Researcher: How does an antibody cover a mostly helical surface where greasy side chains lie among charged ones, without stranding polar groups away from water? The target is an ATP-cone domain-containing protein from an Oscillospiraceae bacterium.

Target sequence: MRIIKRSGQNEKFSLNKLRLSVTYASDRSGKPLNKGDLDVVVSEIMQIIGNRDSIKSVHIKMITAGVLYVLGFREISKQYSDFKV

Starting Fv, with heavy (HC) and light (LC) chains each numbered sequentially: VH: DVQLQESGPSLVKPSQTLSLTCSVTGDSRTPGAWSWIRKFPGNRLEYMGYVTSSGSTFYNPSLKSRISITRDTSKNQYYLDLNSVTTEDTATYYCANASLSYWGQGTLVTVSA VL: DIVLTQSPATLSVTPGNSVSLSCRASQSVDFALHWYQQKSHESPRLLIKFAMYSQSGIPSRFSGSGSGTDFTLSINSVETEDFGMYFCQQSDDKSYTFGGGTKLEIK

Predicted starting complex, target first:
């Protein structure tokens, strides 16, 4: 799967990069996710994204923030959303 | 794929506790969260709450102290208990995953004297 | 609670024509709005997540758009299998709410 950046550039999707970006926002929130909750968050994101050939980076950001929010990680969702590209 | 199936009584008397089981089969090794939803006569849907595999819960405030959602991870089963039911709790009850992408077939529960 | 208002309540369409179903939220839900189909005697089927993301196995004639308070489900060239109920659902708050539904029926 390819990620289409705002610039129009493409990059390869990395599940590890997704996990790291959530972890980074989690650490900034002051109440870090445990591994179980991180796994649930990532699993929900991947179910929504599915088996697409490409996705816009802004849409990954919105989906990730949305999943964090609905699972009760509102401060982490806010930290994730405030990250500027 | 994940499959969900609701089971429990189809008739409950007022003031009793409605108790339902959601059995999850398929790829049960994936961490997840599991929800209960009900559909009243007249096509109104109400989200009831969820439990995660780590034990975190959320309950719709409209159900407050009447609702409990629990789990038995060894059986891959999730349970709904709704206390002190009235005829207004008559509905079709569904279990689903947290993203509401997988739904059980639903079970009609009638609350009648 | 966030109220979702679906319109019209009933939409009659001849197969082959295109339709749009509306869902309006009482406050902004950003992109946290989702669409479901429910046919008689079936469970709800997820069509669209986060306003625009069609789920695996959903025909390409279904598409979603909108953000904030105003959302649309579009069905291009309606087929006979598409008739049934359509619900929107918001997840901007953990107290998820559903719209009252739109019935899509043959004209």
């Amino acid at each position: 799967m390819r990620i289409i950046k705002r610039s129009g550039q493409n990059e390869k999707f990395s599940l590890n990069k997704l996990r790291l970006s959530v972890t980074y926002a989690s650490d900034r929130s002051g109440k870090p996710l445990n591994k179980g909750d991180l796994d649930v968050v990532v699993s929900e994101i991947m179910q929504i994204i599915g088996n697409r050939d490409s996705i816009k980076s802004v849409h990954i950001k919105m989906i990730t923030a949305g999943v964090l929010y609905v699972l009760g990680f509102r401060e982490i969702s806010k930290q994730y959303s405030d990250f500027k590209v | 794929d994940v499959q969900l199936q609701e089971s429990g009584p189809s008739l409950v008397k007022p003031s009793q506790t409605l108790s339902l089981t959601c059995s999850v089969t398929g790829d049960s090794r994936t961490p997840g969260a599991w929800s209960w939803i009900r559909k009243f006569p007249g096509n109104r849907l109400e989200y009831m709450g969820y439990v995660t595999s780590s034990g975190s819960t959320f309950y719709n405030p409209s159900l407050k102290s009447r609702i409990s959602i629990t789990r038995d991870t060894s059986k891959n089963q999730y349970y709904l208990d709704l206390n002190s039911v009235t005829t207004e709790d008559t509905a079709t009850y569904y279990c689903a995953n947290a993203s509401l992408s997988y739904w059980g077939q639903g079970t009609l529960v009638t609350v009648s004297a | 609670d966030i109220v979702l208002t679906q319109s019209p309540a009933t939409l009659s369409v001849t197969p082959g024509n295109s339709v749009s179903l509306s869902c309006r939220a009482s406050q902004s839900v950003d992109f946290a709005l989702h669409w479901y189909q429910q046919k008689s005697h079936e469970s709800p089927r997820l069509l669209i997540k986060f306003a625009m993301y069609s789920q695996s196995g959903i025909p390409s004639r279904f598409s979603g758009s909108g953000s904030g308070t105003d959302f649309t489900l579009s069905i291009n060239s309606v087929e006979t299998e598409d008739f049934g109920m359509y619900f929107c659902q918001q997840s901007d708050d953990k107290s998820y709410t559903f719209g009252g539904g739109t019935k899509l029926e043959i004209k």

Modeller: All structures and binding effects here are computed, not measured. Initially the LC covers target Ile48, Met62, Ile63 and Val70, while the HC hydrogen-bonds to target Asp37, Glu44, Gln47 and Leu71. Each mutant is built on and compared with the incumbent, the best design so far.

Researcher: Summarise the binding consequence of HC T30I.

Modeller: Reduced binding is predicted. HC Thr30, in CDR-H1, has no stable target contact, and the mutant cannot be placed reliably, so contacts leave the loss unexplained.

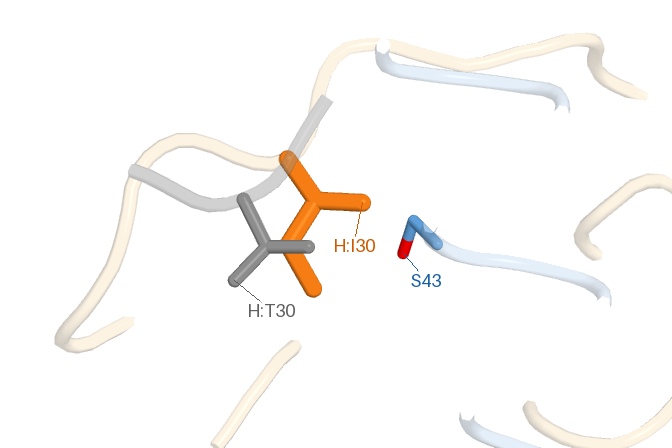
HC T30I near target Ser43, with the old side chain gray, the new one orange and target residues blue. These views use one predicted model apiece and draw its polar contacts as dashes; the discussion ignores those that don't recur across predictions.

Researcher: Does LC F50Y bind more tightly than the incumbent?

Modeller: No, less tightly, in the prediction. LC Phe50, in CDR-L2, rests against target Ile48, Ile63 and Gly66. The mutant's pose is uncertain, but a hydroxyl may be costly to bury in so nonpolar a patch.

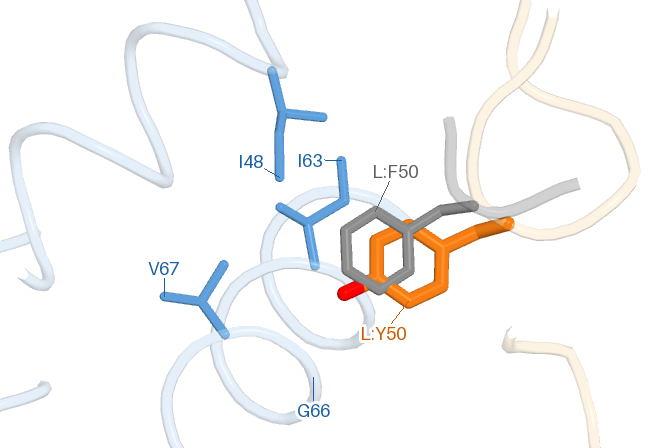
LC F50Y with target Ile48, Ile63, Gly66 and Val67.

Researcher: Does HC S53R improve binding?

Modeller: No, predicted binding declines. HC Ser53, in CDR-H2, only grazes target Val40. A long, charged arginine may fit poorly there, though no dependable pose confirms it.

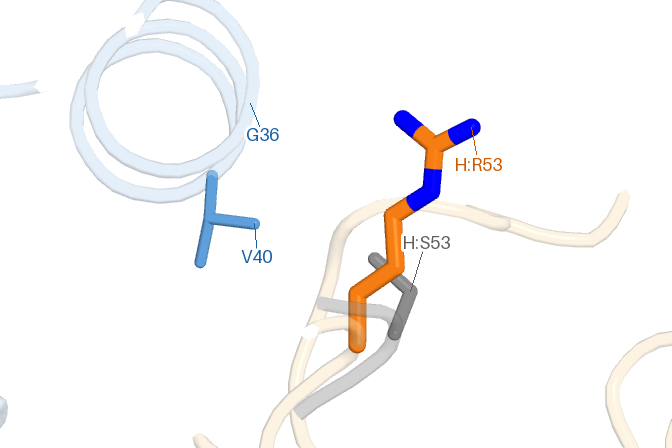
HC S53R, laid onto the earlier pose, with target Gly36 and Val40.

Researcher: Is LC S54L+D93S+Y96R a stronger or weaker binder?

Modeller: Neither; it is predicted to bind equivalently. In CDR-L2, LC Ser54's backbone hydrogen bond to target Arg52 goes. In CDR-L3, so do Asp93's salt bridge to target Arg74 and Tyr96's packing on target Val70. The replacements make only glancing contacts, which leaves the tie unexplained. The incumbent stays.

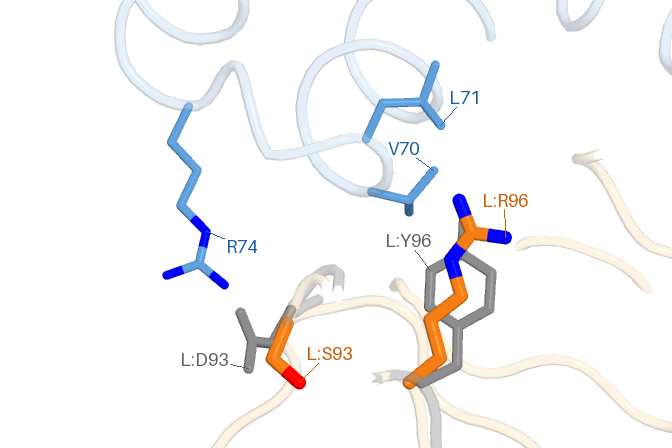
LC Y96R+D93S with target Val70, Leu71 and Arg74, the old binder laid onto the new pose.

Researcher: Does LC D92Q+S95P favour binding or disfavour it?

Modeller: The prediction favours it, and both CDR-L3 swaps are kept. LC Gln92 merely brushes target Tyr69, to which Asp92 made a backbone hydrogen bond, and position 95 has no lasting contact either way. LC Ser54 also loses its bond to target Arg52. Contacts don't explain the gain; proline might stiffen the loop, but neither swap is isolated.

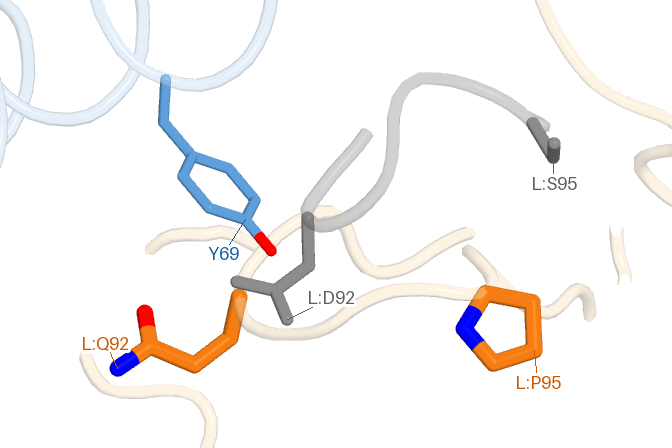
LC D92Q+S95P with target Tyr69.

Researcher: What is the consequence of LC S91A?

Modeller: Sharply reduced binding is predicted. LC Ser91, in CDR-L3, makes only light contact with target Tyr69 and Val70, yet the mutant has no trustworthy pose. Alanine removes just a hydroxyl, so that group may support the loop's shape.

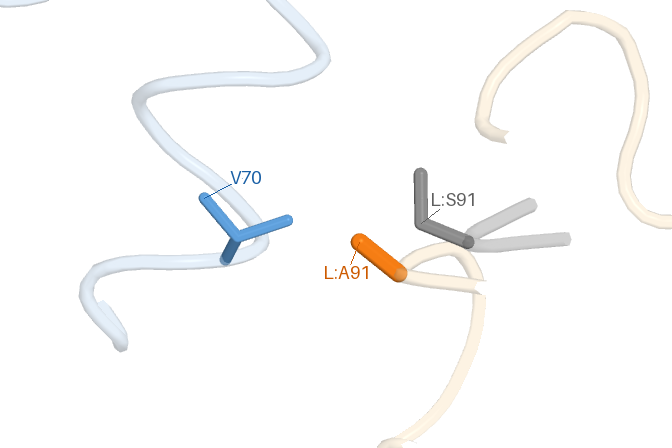
LC S91A with target Val70.

Researcher: Does HC G32I+F58Y+S101D bind more tightly?

Modeller: Yes, more tightly as modelled, and it becomes the incumbent. In CDR-H1, HC Gly32 hardly reaches target Leu71, whereas Ile32 packs against target Asp37, Val40, Leu71 and Phe73. Position 58, in CDR-H2, stays out of contact. In CDR-H3, Asp101 replaces a noncontacting serine and puts like charge near target Glu44. Covering the greasy patch is the likeliest benefit, though the swaps are not separated.

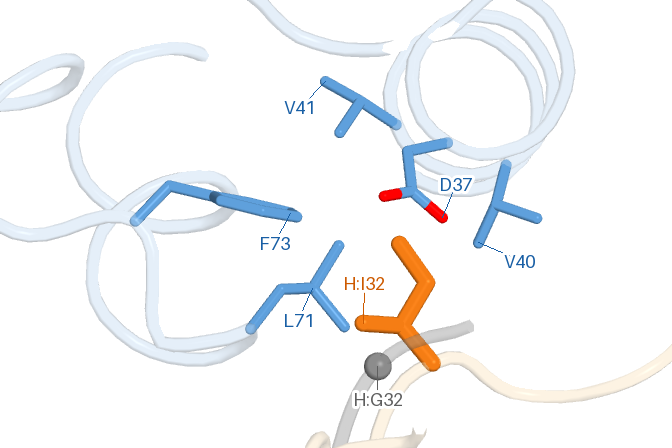
HC G32I with target Asp37, Val40, Val41, Leu71 and Phe73.

Researcher: Does HC I32F + LC S91Y+K94R improve on the incumbent?

Modeller: No, predicted binding declines steeply. The swaps enlarge HC Ile32 in its patch, LC Ser91 beside target Val70, and LC Lys94, which in CDR-L3 packs against target Tyr69 and hydrogen-bonds to it through the backbone. Crowding is plausible, but no reliable pose emerges and no single swap can be blamed.

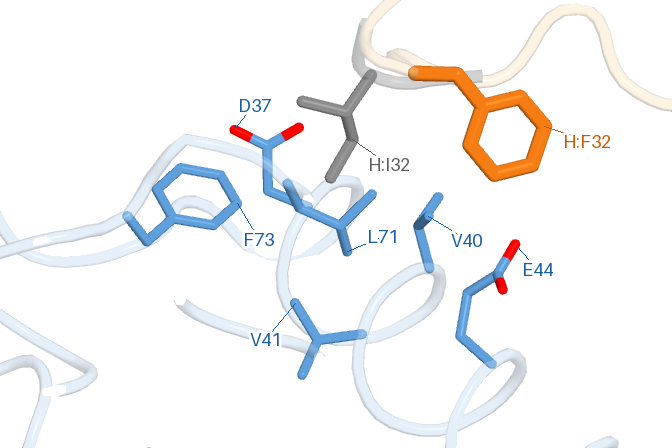
HC I32F, laid onto the earlier pose, with target Asp37, Val40, Glu44, Leu71 and Phe73.

Researcher: Which describes LC K94L, stronger or weaker?

Modeller: A stronger binder, by prediction, so it carries forward. LC Leu94 keeps both contacts with target Tyr69 and adds packing against target Arg74. HC Tyr50 gains a hydrogen bond to that arginine, while HC Ser99 loses its bond to target Glu44. Removing a positive charge probably lets the arginine settle closer.

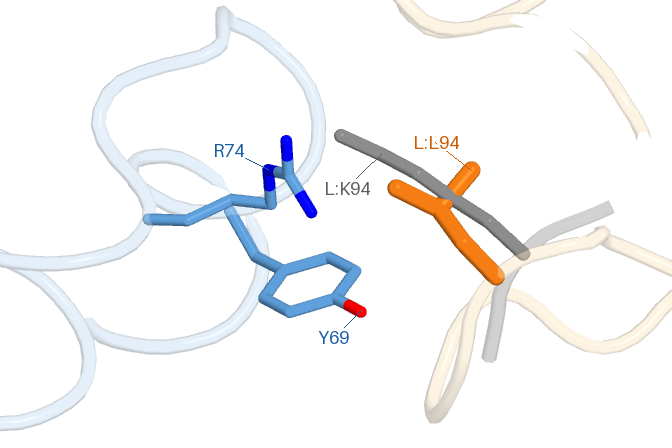
LC K94L with target Tyr69 and Arg74.

Researcher: Does HC Y50I favour binding or disfavour it?

Modeller: It strongly disfavours it in the prediction. HC Tyr50, in CDR-H2, hydrogen-bonds to target Arg74, whereas isoleucine only skims target Val70. The ring's reach and its hydroxyl may both matter.

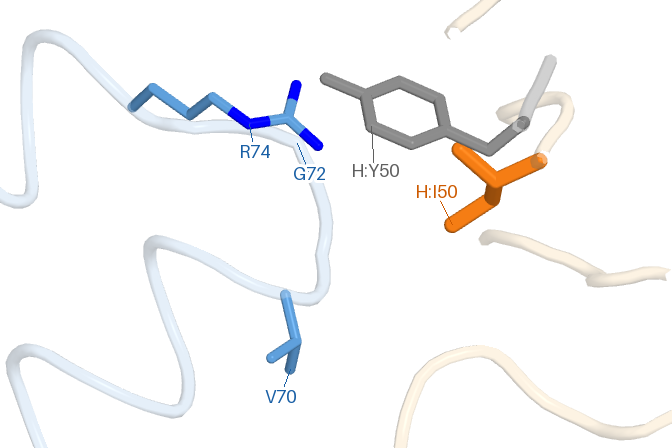
HC Y50I with target Val70, Gly72 and Arg74.

Researcher: Summarise the effect of HC R29K.

Modeller: Binding is predicted to be essentially unaltered. This CDR-H1 position keeps its charge and has no stable target contact either way. HC Ser99 regains its bond to target Glu44, but the incumbent stands.

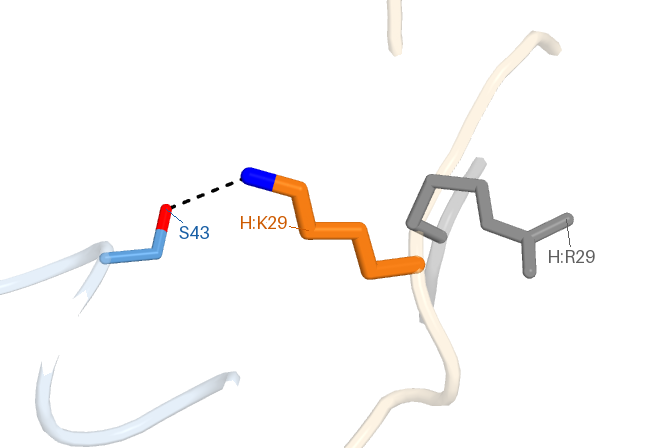
HC R29K near target Ser43.

Researcher: Does LC Y96S bind more tightly?

Modeller: No, it is expected to bind less tightly. LC Tyr96 now leans on target Tyr69, and serine loses that contact. The earlier arginine mutant tied, but with other swaps and a different incumbent, so this suggests a use for bulk without proving a need for a ring.

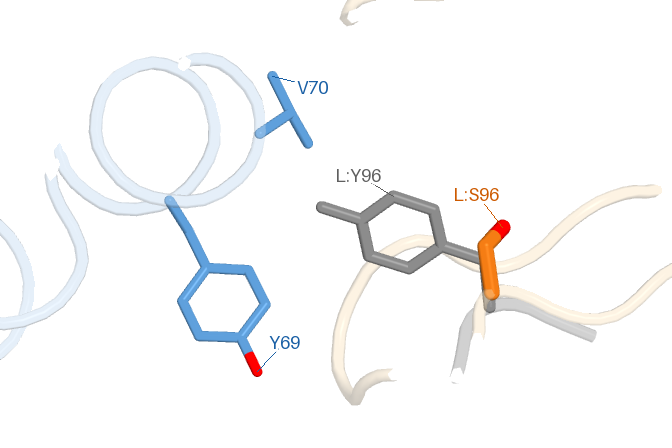
LC Y96S with target Tyr69 and Val70.

Researcher: Does LC D93N improve binding?

Modeller: No, predicted binding is on a par, and the swap is dropped. LC Asp93 no longer pairs with target Arg74 in this incumbent. Like asparagine, it just brushes target Tyr69, so its charge seems dispensable.

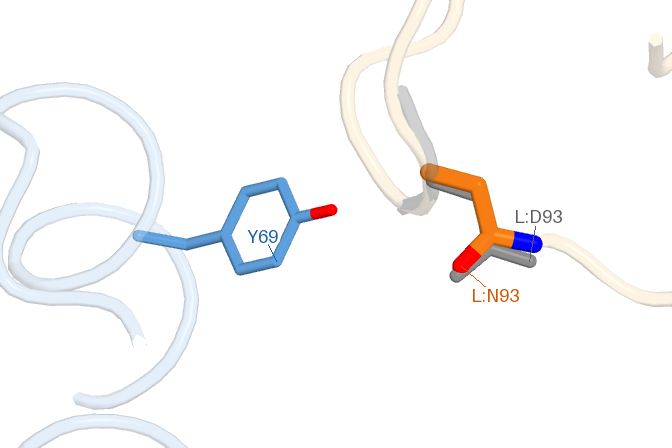
LC D93N with target Tyr69.

Researcher: Is LC D30L stronger or weaker?

Modeller: Neither; it is modelled as equivalent and is not kept. At this CDR-L1 position both side chains only graze target Met62, so leucine presumably buries too little surface to help.

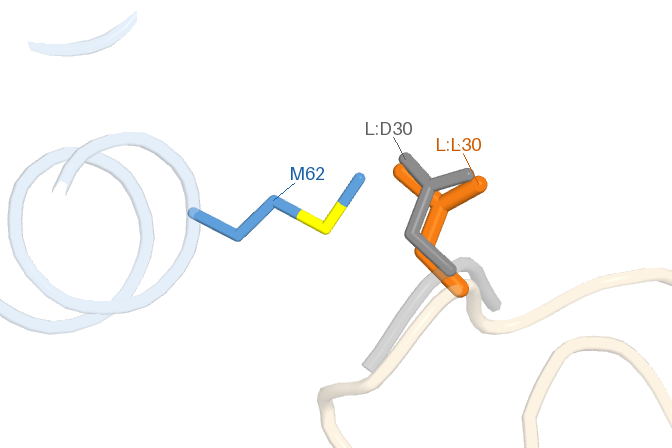
LC D30L with target Met62.

Researcher: Does LC D30T+F50Y+S91H favour binding or disfavour it?

Modeller: The prediction heavily disfavours it. LC Thr30 and His91 turn glancing contacts into packing on target Met62 and Val70 respectively, while LC Tyr50 keeps target Ile48 and Ile63 but loses Gly66. Blame cannot be divided, although F50Y and another swap at 91 each fare badly alone. Added contact need not mean a better fit.

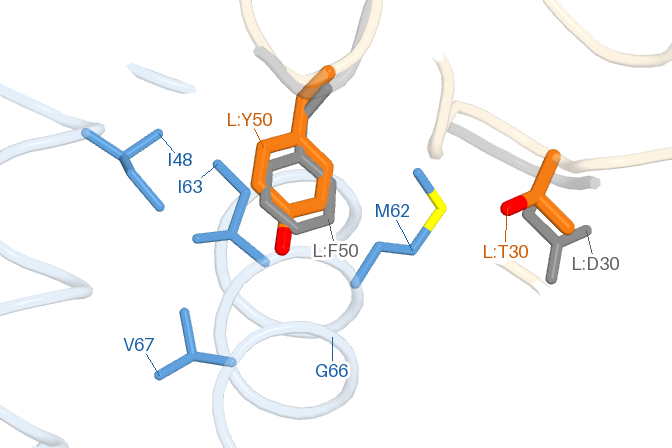
LC F50Y+D30T with target Ile48, Met62, Ile63, Gly66 and Val67.

Researcher: What is the consequence of HC P31S+A98G + LC D93S?

Modeller: Enhanced binding is predicted, and all three are kept. HC position 31, in CDR-H1, has no stable contact before or after, and LC position 93 still brushes target Tyr69. In CDR-H3, Gly98 gives up alanine's packing on target Leu71 and grazes Val70. HC Ala33 takes over on Leu71, and HC Ser99 recovers its bond to target Glu44. The loops may settle better, but no swap earns sole credit.

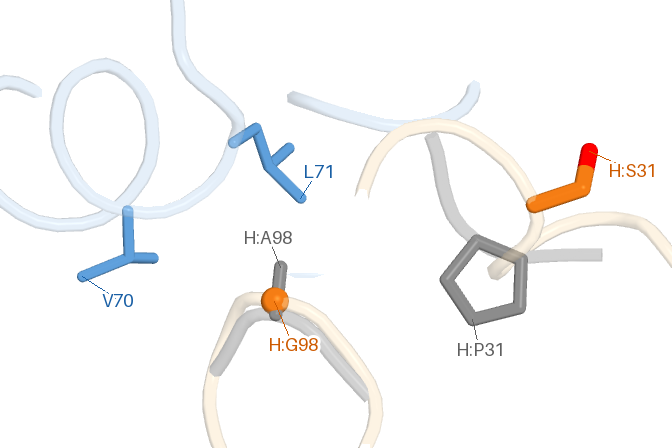
HC A98G+P31S with target Val70 and Leu71.

Researcher: Does LC F31I bind more tightly?

Modeller: Yes, more tightly in the prediction, and it is kept. In CDR-L1, isoleucine packs against target His59 and Met62 just as phenylalanine does, while HC Tyr102 loses a hydrogen bond to target Gln47. A smaller, branched side chain may fit more easily, but the contacts don't account for the gain.

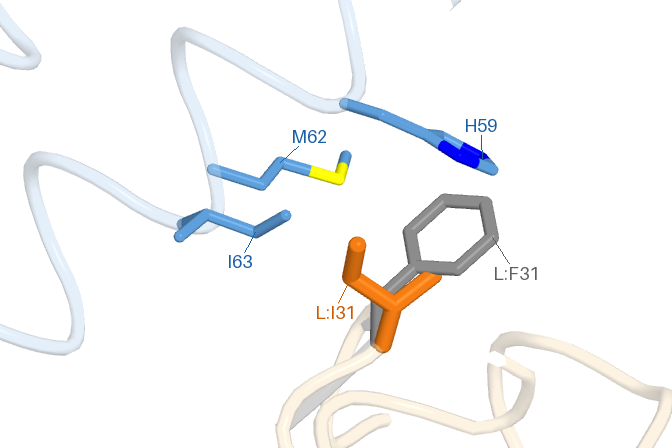
LC F31I with target His59, Met62 and Ile63.

Researcher: Which design is best overall?

Modeller: That one, carrying HC P31S+G32I+F58Y+A98G+S101D and LC F31I+D92Q+D93S+K94L+S95P. It is predicted to bind far better than the start, with a confidently modelled interface.

Its sequence: VH: DVQLQESGPSLVKPSQTLSLTCSVTGDSRTSIAWSWIRKFPGNRLEYMGYVTSSGSTYYNPSLKSRISITRDTSKNQYYLDLNSVTTEDTATYYCANGSLDYWGQGTLVTVSA VL: DIVLTQSPATLSVTPGNSVSLSCRASQSVDIALHWYQQKSHESPRLLIKFAMYSQSGIPSRFSGSGSGTDFTLSINSVETEDFGMYFCQQSQSLPYTFGGGTKLEIK

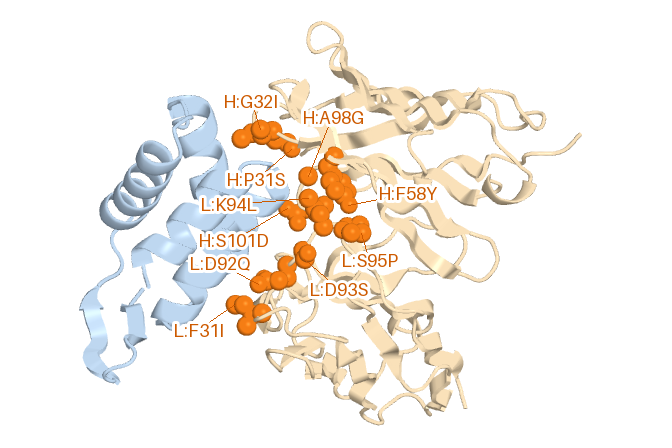
The final complex, with target pale blue, binder pale orange and side chains that differ from the start as orange spheres.

Researcher: What does this target want from a binder?

Modeller: The predictions favour well-fitted nonpolar side chains: HC Ile32 over target Val40, Leu71 and Phe73; LC Phe50 over target Ile48, Ile63 and Gly66; LC Ile31 against target His59 and Met62; and uncharged LC Leu94 beside target Tyr69 and Arg74. They also favour tyrosine at HC 50, bonding to target Arg74, bulk at LC 96, and serine at LC 91. LC Tyr53 bonds to target His59 and HC Ser99 to target Glu44, though neither is varied. LC 30 and 93 appear tolerant.

They argue against adding a hydroxyl at LC 50, trimming HC 50 or LC 96, and placing isoleucine at HC 30 or arginine at HC 53. Larger rings at HC 32 and LC 91 are suspect, but appear only in combinations.